Side-chain replacements in a helical minibinder against an ArsR-family regulator

The target is an ArsR family transcriptional regulator from Alphaproteobacteria, a family best known for metal-responsive repressors. The site is mixed in character. Its centre is a greasy surface built from helices, with Leu10, Leu17, Ile33, Leu36, Leu99, Leu106 and Leu110 among its residues, and a binder must cover this with hydrophobic side chains. Around that centre the charges alternate: Arg13, Arg14 and Arg96 are positive, Glu41, Asp43 and Glu104 negative, and Lys111 and Lys113 positive again near the chain end. A binder therefore has to bury nonpolar surface while placing the right charge, or none, at each point of the rim.

The binder is a minibinder of 85 residues whose second helix supplies almost all of the starting contacts. Each trial below is compared with the working design, the best found up to that point. Structures and outcomes alike are computed; every change in binding described here is a prediction, and none has been measured.

Target sequence: MSSGVSIHDLARRRRQLIQIELDFFKSRTNTIIEILSYLVENDFSAPLSDIYENTQATEVSVRQHLRALEKLNLINRLDGENDRRAKVVTMTDHGRKHLLSYAEHLNDLLKDK

Starting binder sequence: MQEEYEKLSEELKNTNNKKAKKKFEAVKLRVIFQRINAFDNFADKVDDGTYSDEDEKDYIKELEKIDKKGVKALKEILEEVEKEQ

Folding the sequences together gives this model.
């Protein structure tokens, strides 16, 4: 049945995926990937409240990871017009280029032979 | 489907059309994150011991669906570039 996918290959690929994630984002949690994938699906920008609702992590954990991504210059957090609690998270141009490099490193790892 | 996606992706990788390049980058990132998500969902079931043959079939079908949508999106970008020339 699993002629193209074995349990040993799956475990190896999962560990390699985690290592690449650590290399690119300095964190090895699924929360980073959830945040970034949500931003990509929403044209690289989304309200912070939407990110909270569409990730499985706590709000504290999400803010921790957003701060780390901001330190890496991958995202910016912008205040809403007259409401400083209505923040919008936007991916930077550097962040998009960084993600594209990350995607290229994963290309062969996620191919099905 | 994956082979066709990769061929179209390589064709668009070095486009000089800035609008097409941004659309291509969005498609490429969407596809890779969708594939990561599908991979992680399946791997979690293997780790939890809840894995079944049906789960593997669903994973493979999800990958095909992701790649088909990627191919469609890349073809649309190519058509827009050709119309602008």
């Amino acid at each position: 049945m699993s002629s193209g996918v074995s349990i040993h290959d799956l475990a190896r690929r999962r560990r390699q995926l985690i290592q690449i994630e650590l290399d690119f984002f300095k964190s090895r949690t699924n929360t980073i990937i959830e945040i970034l994938s949500y931003l990509v699906e929403n044209d690289f920008s989304a309200p912070l409240s939407d990110i909270y609702e569409n990730t499985q992590a706590t709000e504290v954990s999400v803010r921790q990871h957003l701060r780390a991504l901001e330190k890496l210059n991958l995202i910016n957090r912008l205040d809403g017009e007259n409401d400083r609690r209505a923040k919008v998270v936007t991916m930077t141009d550097h962040g998009r280029k960084h993600l594209l490099s990350y995607a290229e490193h994963l290309n062969d790892l996620l191919k099905d032979k | 489907m994956q082979e066709e996606y990769e061929k179209l992706s390589e064709e668009l990788k070095n486009t000089n059309n800035k609008k097409a390049k941004k659309k291509f980058e969005a498609v490429k990132l969407r596809v890779i994150f969708q594939r990561i998500n599908a991979f992680d969902n399946f791997a979690d079931k293997v780790d939890d011991g809840t894995y079944s043959d049906e789960d593997e079939k669903d994973y493979i079908k999800e990958l095909e669906k992701i790649d088909k949508k990627g191919v469609k999106a890349l073809k649309e970008i190519l058509e827009e570039v050709e119309k602008e020339q």

1. Trial 1 makes the replacement R35F in helix 2 of the binder. Of the two, the working design and the R35F variant, the better predicted binder of the target is the working design, by a wide margin, and it stays in place. The side chain of Arg35 hydrogen-bonds to the target's backbone at Leu110. The variant yields no reliable modelled placement for Phe35, so its new contacts cannot be read. A likely reason for the loss is that phenylalanine has no polar group with which to replace that hydrogen bond.

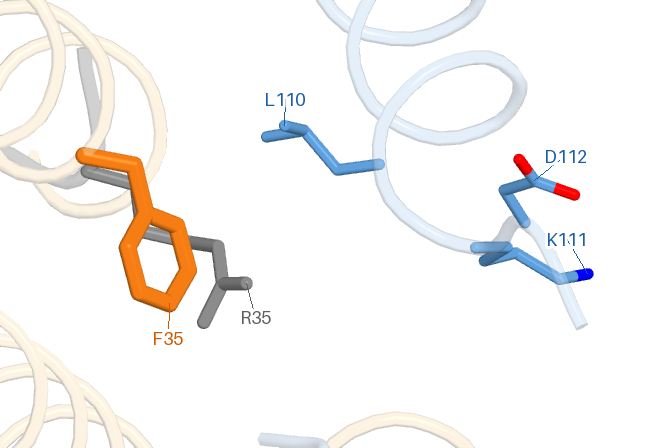
Close-up of R35F, with the old side chain in gray, the new one in orange and target residues Leu110, Lys111 and Asp112 in blue. Throughout, dashed lines are the polar contacts of just the one model drawn; the description keeps to bonds found in a majority of the models.

2. Trial 2 makes the replacement K28F, also in helix 2. The prediction for the binder is that K28F makes it bind the target better, and the variant becomes the working design. Lys28 forms a salt bridge with the target's Glu104. Phe28 gives that up and lies against Ala103, Glu104 and Asn107. Nearby, the binder's Ile32 gains contact with Asn107 and loses Leu110, while Tyr59 now meets Val5. The broad aromatic ring probably gains more from covering this surface than the single charge pair supplied.

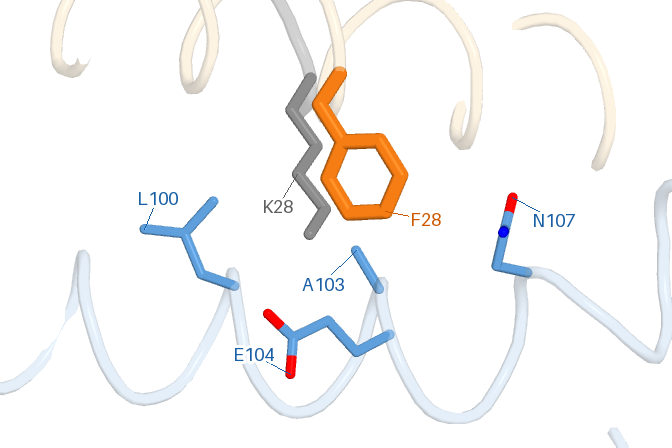
Close-up of K28F, with target residues Leu100, Ala103, Glu104 and Asn107.

3. Trial 3 makes the replacement I60L in helix 3 of the binder. The I60L variant binds the target about equally, probably, and the working design is kept. Ile60 only grazes the target's Val5, whereas Leu60 rests firmly against it. The two side chains are equally greasy and nearly the same size, which may be why the closer contact brings no predicted gain.

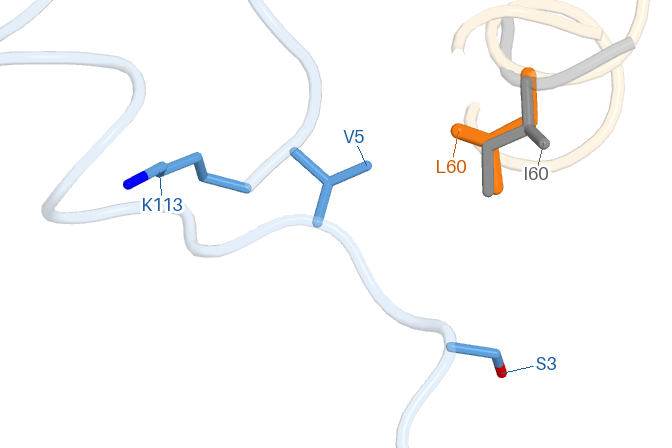
Close-up of I60L, with target residues Ser3, Val5 and Lys113.

4. Trial 4 makes the replacement R30A in helix 2. Of the working design and the R30A variant, neither is predicted to be the better binder of the target, and the working design stands. Arg30 has only a marginal contact with the target's Val40, and Ala30 has much the same. Removing a long, charged side chain presumably costs little where it is doing little at the interface.

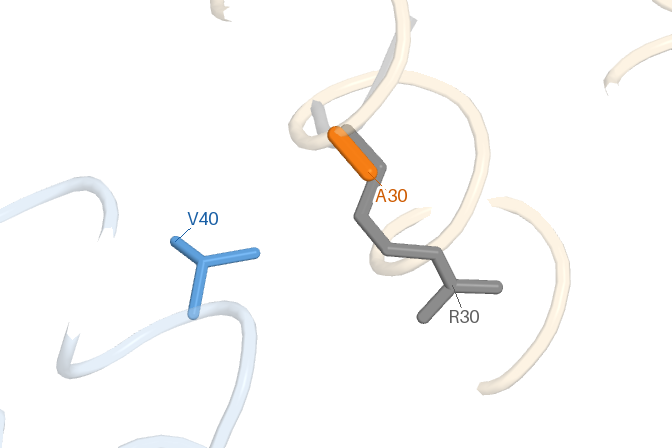
Close-up of R30A, with target residue Val40.

5. Trial 5 combines I32Y + D40Y + I60M, the first two in helix 2 and the last in helix 3. Together they are predicted to make the binder bind the target far worse, and the working design is retained. Ile32 lies against Ala103, Leu106 and Asn107; Tyr32 reaches Tyr102, Ala103, Leu106 and Leu110, with a hydrogen bond to Tyr102. Asp40 loses its salt bridge with the target's Arg14, while Tyr40 covers Arg14 and Leu17 and hydrogen-bonds to Glu21. Met60 meets Val5 and Asp112. Elsewhere, the binder's Glu6 gains a salt bridge with Lys111, Phe28 exchanges Asn107 for Leu100, Ile36 loses Leu106 and Tyr59 loses Val5. These contacts do not explain so large a predicted drop, and no single replacement can be blamed.

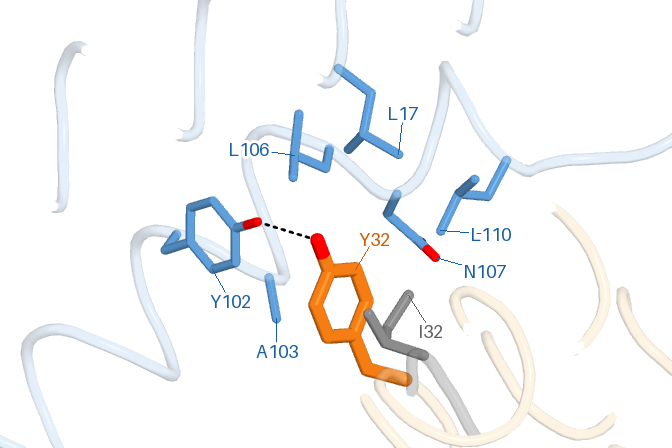
Close-up of I32Y, with target residues Leu17, Tyr102, Ala103, Leu106, Asn107 and Leu110.

6. Trial 6 combines K13E + E25F + D44E, the first in helix 1 and the others in helix 2. The triple variant binds the target far worse, probably, and the working design is unchanged. Before the replacements, Lys13 lies at the edge of contact with the target's Glu104, Glu25 pairs with Arg96 and rests on Leu100, and Asp44 pairs with Arg14. Afterwards the model places none of the three reliably. One plausible contribution is charge, since K13E sets an acid near Glu104 and E25F removes one from Arg96, but the trial cannot separate the effects.

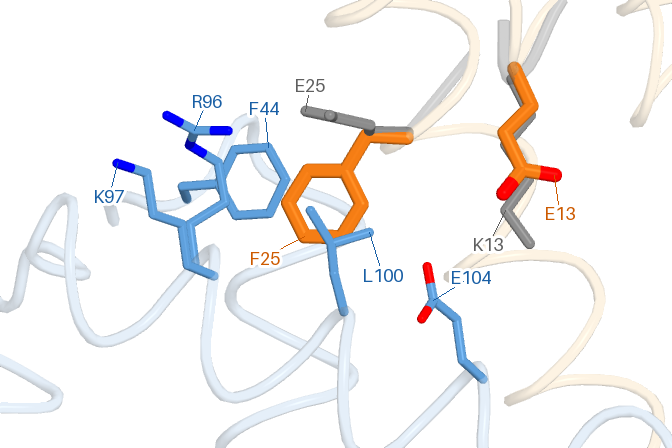
Close-up of E25F and K13E, the variant laid onto the earlier design's pose, with target residues Phe44, Arg96, Lys97, Leu100 and Glu104.

7. Trial 7 makes the replacement I32N in helix 2. Of the two, the working design and the I32N variant, neither is predicted to bind the target better, so the working design remains. Asn32 keeps the contacts of Ile32 with Ala103, Leu106 and Asn107, and its side chain adds a hydrogen bond to the target's backbone at Asn107. The binder's Phe33 also reaches Tyr102, and Arg35 hydrogen-bonds to Asn107. The added polar contacts may offset the loss of greasy surface.

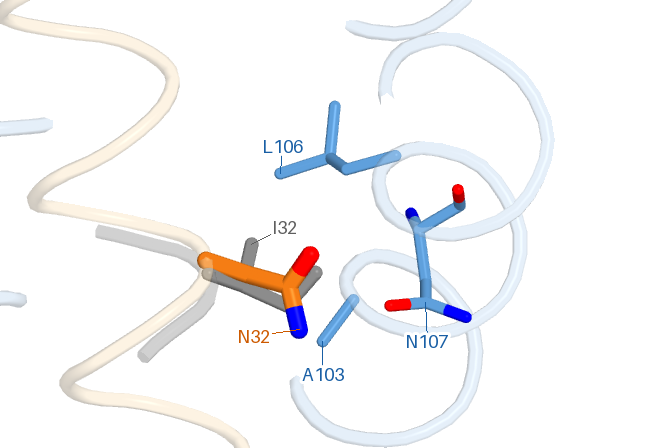
Close-up of I32N, with target residues Ala103, Leu106 and Asn107.

8. Trial 8 makes the replacement A26K in helix 2. The prediction is that A26K makes the binder bind the target better, and it is carried forward into the working design. Ala26 has only a slight contact with the target's Val40. Lys26 forms a salt bridge with Asp43. At the same time the binder's Arg30 settles against Glu41 and Leu63 against Lys113. A positive side chain beside this acidic part of the target is a natural match in charge, which probably accounts for at least some of the gain.

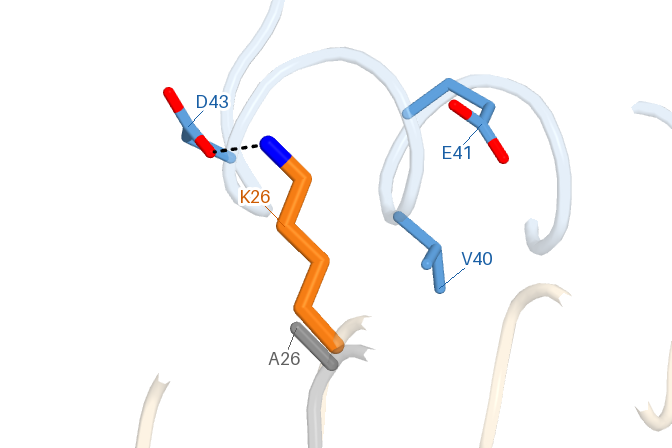
Close-up of A26K, with target residues Val40, Glu41 and Asp43.

9. Trial 9 makes the replacement D40Q in helix 2. The D40Q variant binds the target about equally, probably, and the working design is kept. Asp40 forms a salt bridge with the target's Arg14; Gln40 comes only loosely near Arg14, Leu17, Glu21 and Asn30. The binder's Phe33 also loses Val40, and Leu63 loses Lys113. The missing charge may matter little because Asp44 and Asp47 of the binder also pair with Arg14.

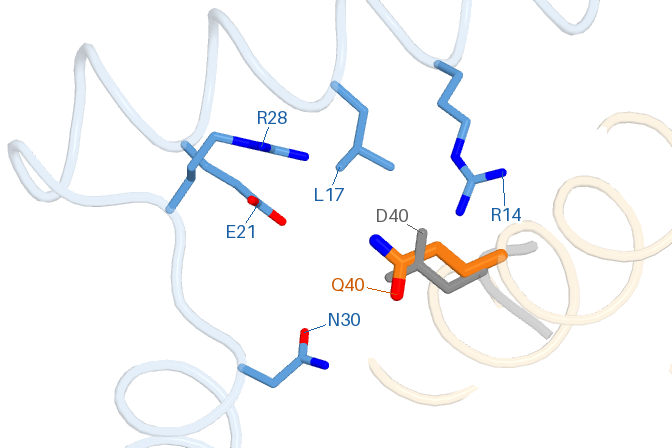
Close-up of D40Q, with target residues Arg14, Leu17, Glu21, Arg28 and Asn30.

10. Trial 10 makes the replacement D47E in helix 2. Between the working design and the D47E variant, the prediction finds no better binder of the target, and the working design stands. Asp47 pairs with the target's Arg14, and Glu47 does the same while also lying against it. The charge is preserved and only the length of the side chain changes, which fits the even result.

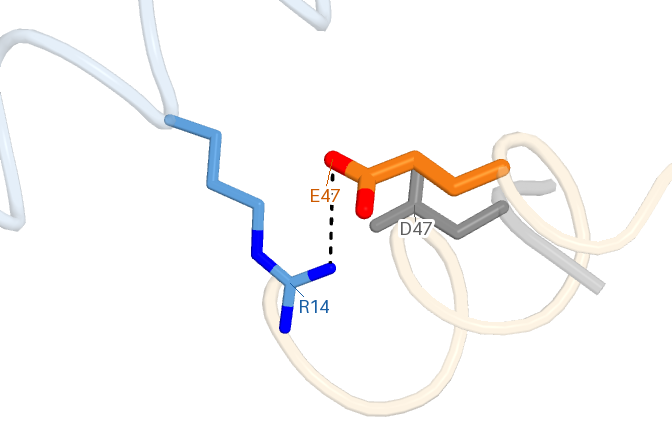
Close-up of D47E, with target residue Arg14.

11. Trial 11 makes the replacement T50K, in a loop of the binder. T50K is expected to make the binder bind the target no differently, and the working design is retained. Neither Thr50 nor Lys50 holds any lasting contact with the target. The only recorded shift is elsewhere, where the binder's Leu63 loses Lys113. A side chain that does not meet the target has little direct means of changing the interface.

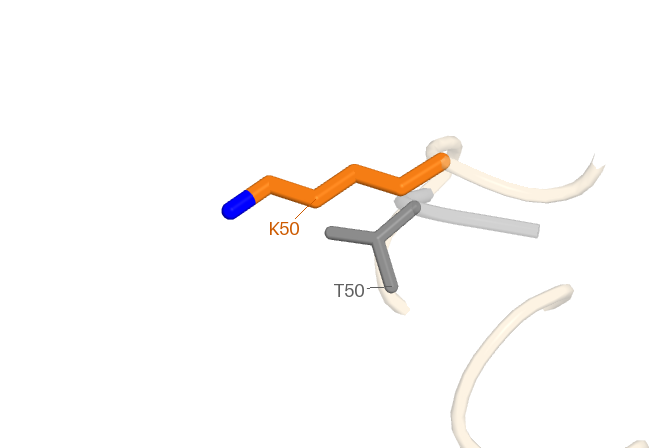
Close-up of T50K, with no target residue close enough to be drawn.

12. Trial 12 makes the replacement Q2L in helix 1. The Q2L variant binds the target about equally, probably, and the working design is unchanged. Gln2 lies against the target's Lys111, and its side chain hydrogen-bonds to the backbone there. Leu2 keeps the first contact and loses the second. Leucine's greater hydrophobicity may compensate for the lost hydrogen bond.

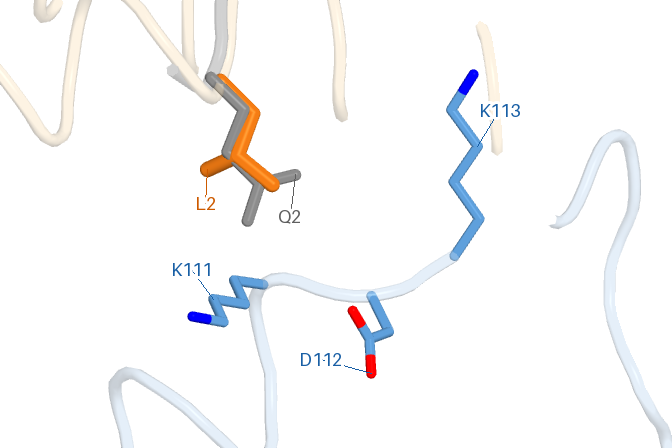
Close-up of Q2L, with target residues Lys111, Asp112 and Lys113.

13. Trial 13 combines E25H + R35V + D47I, all in helix 2. Of the working design and this triple variant, the better predicted binder of the target is the working design, by a wide margin. Glu25 loses its salt bridge with Arg96, though His25 still touches Leu100. Arg35 loses its hydrogen bond to the backbone of Leu110, though Val35 still touches that residue. Asp47 loses its salt bridge with Arg14, against which Ile47 merely rests. Among the side effects, Lys22 gains Phe44, Arg30 pairs with Glu41 and Ile36 gains Leu17, while Gln2 loses its hydrogen bond and Phe33 loses Leu36 and Val40. The joint loss of polar links is a reasonable explanation, but their shares cannot be divided.

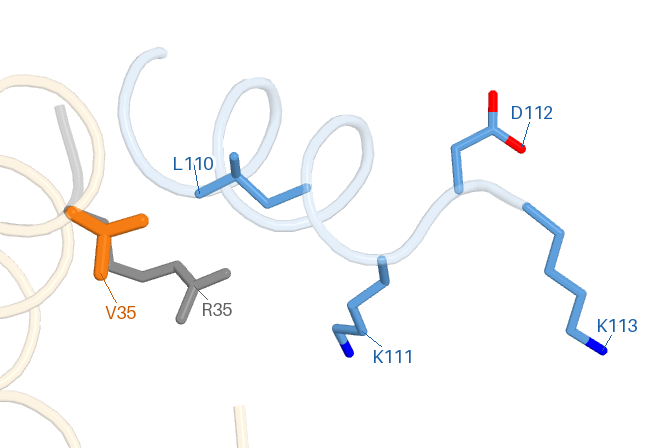
Close-up of R35V, with target residues Leu110, Lys111, Asp112 and Lys113.

14. Trial 14 makes the replacement D40N in helix 2. D40N is predicted to make the binder bind the target no differently, and the working design is kept. The salt bridge between Asp40 and the target's Arg14 disappears, and Asn40 passes only close to Arg14 and Leu17. As with glutamine here, the remaining acids around Arg14 may cover for the missing charge.

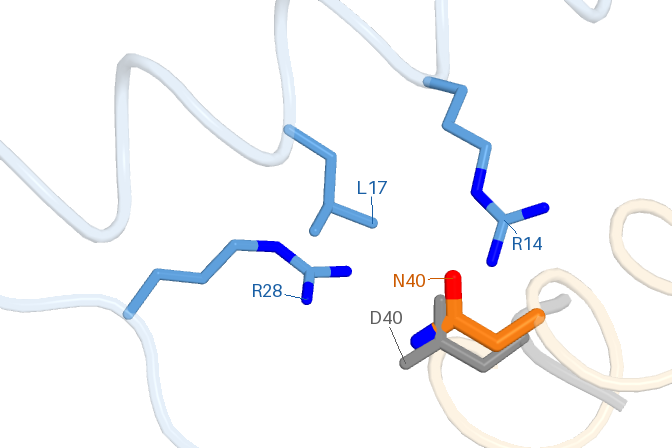
Close-up of D40N, with target residues Arg14, Leu17 and Arg28.

15. Trial 15 makes the replacement R30K in helix 2. The R30K variant binds the target about equally, probably, so the working design stays. Arg30 lies against the target's Glu41, and so does Lys30; the binder's Lys26 also gains Phe44. Both side chains at position 30 are long and positive, so an even result is unsurprising.

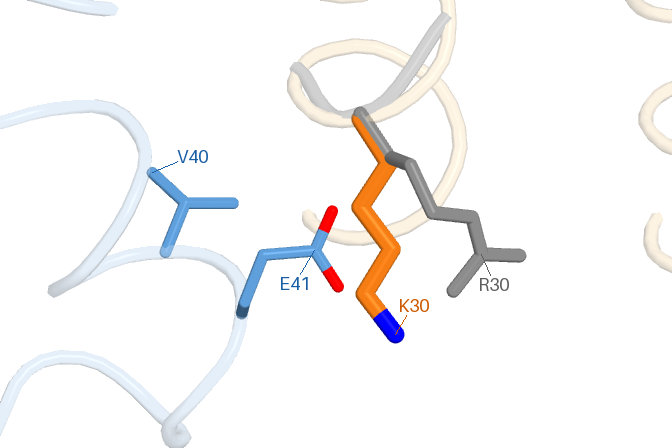
Close-up of R30K, with target residues Val40 and Glu41.

16. Trial 16 combines Q2L + K22R + I36L, the first in helix 1 and the others in helix 2. Of the two, the better predicted binder of the target is the triple variant, which becomes the working design. Leu2 keeps its contact with Lys111 without the hydrogen bond of Gln2. Lys22 has no lasting contact, whereas Arg22 pairs with Asp43 and covers Phe44, despite lying near the like charge of Arg96. Leu36 exchanges the contacts of Ile36 with Tyr102 and Leu106 for one with Leu110. The binder's Lys26 also gains contact with Asp43 and Phe44. Q2L alone is predicted to be neutral, so the gain probably lies in the other two replacements or in the combination; the new charge pair of Arg22 is a plausible part of it.

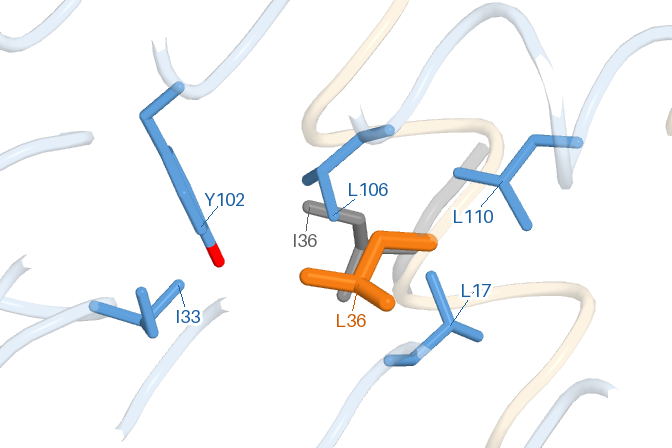
Close-up of I36L, with target residues Leu17, Ile33, Tyr102, Leu106 and Leu110.

17. Trial 17 makes the replacement I32T in helix 2. I32T is expected to leave the binder's affinity for the target about the same, and the working design is retained. Thr32 keeps Ala103, Leu106 and Asn107 and adds a hydrogen bond to Asn107. Elsewhere the binder's Phe28 exchanges Asn107 for Leu100, and Leu36 loses Leu110. As with asparagine, a polar gain may balance the smaller hydrophobic surface.

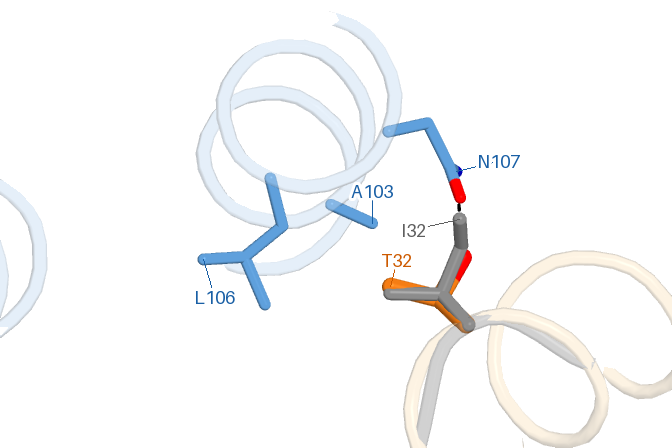
Close-up of I32T, with target residues Ala103, Leu106 and Asn107.

18. Trial 18 combines E6K + R35F + D53K, in helices 1, 2 and 3 respectively. The triple variant binds the target worse, probably, and the working design is unchanged. Glu6 has a slight contact with Lys111 that Lys6 lacks. Phe35 still lies against Leu110 but lacks the hydrogen bond that Arg35 makes to its backbone. Position 53 has no lasting contact before or after. The binder's Lys26 also loses its packing against Asp43, and Phe28 loses Asn107. The missing hydrogen bond is the likeliest cause, in keeping with R35F alone, though the trial does not isolate it.

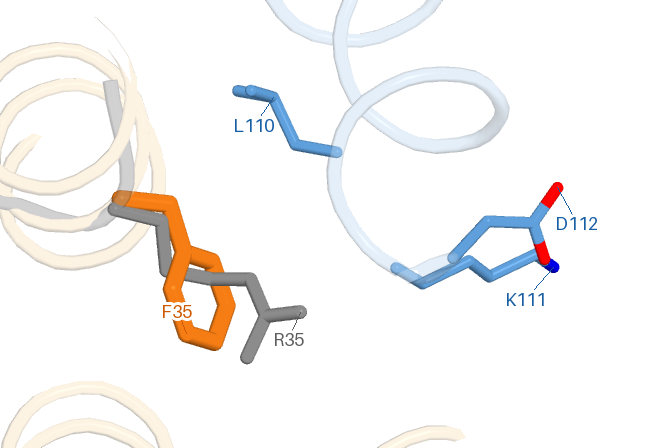
Close-up of R35F, with target residues Leu110, Lys111 and Asp112.

19. Trial 19 makes the replacement D53K in helix 3. Of the working design and the D53K variant, neither is predicted to be the better binder of the target, and the working design stands. Neither Asp53 nor Lys53 holds a lasting contact with the target, so even a reversal of charge has little to act upon directly.

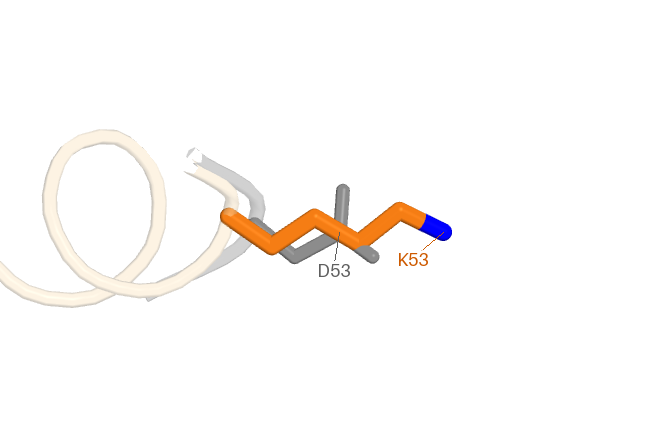
Close-up of D53K, with no target residue close enough to be drawn.

The best design overall is the one reached in trial 16. It carries Q2L + K22R + A26K + K28F + I36L and is predicted to bind the target far better than the starting design.

Final binder sequence: MLEEYEKLSEELKNTNNKKAKRKFEKVFLRVIFQRLNAFDNFADKVDDGTYSDEDEKDYIKELEKIDKKGVKALKEILEEVEKEQ

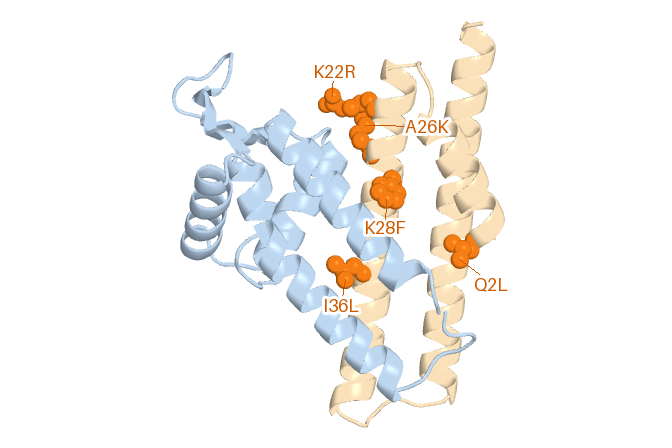
The whole final complex, with the target in pale blue, the binder in pale orange and the side chains that differ from the start as orange spheres.

What the predictions favor for this target is a helix with a greasy face and a carefully charged rim. In the final model, Leu29, Phe33, Phe39, Phe42 and Val46 cover the hydrophobic centre; none of them is varied here, so their importance is inferred from contacts alone. Position 28 favors phenylalanine over lysine, against Ala103, Glu104 and Asn107. Position 26 favors lysine, facing Asp43. Arginine at 22 and leucine at 36 belong to a favorable combination, but neither is tested alone.

Position 35 calls for arginine, whose side chain reaches the backbone of Leu110. Phenylalanine alone is predicted to be far worse there, and the combinations that place phenylalanine or valine at 35 also lose. An acid at 25, opposite Arg96, looks worth keeping, although its replacements are tried only in company. Around Arg14 the binder has acids to spare: position 40 accepts asparagine or glutamine, and position 47 accepts glutamate.

Position 32 tolerates isoleucine, asparagine or threonine, while tyrosine appears only in a losing combination. Positions 30, 50, 53 and 60 respond little to the single replacements tried. The predictions thus advise against giving up the polar contact at 35, and against removing several charged contacts at once. They favor adding aromatic surface or a matched charge where the binder's existing contact is weak or replaceable.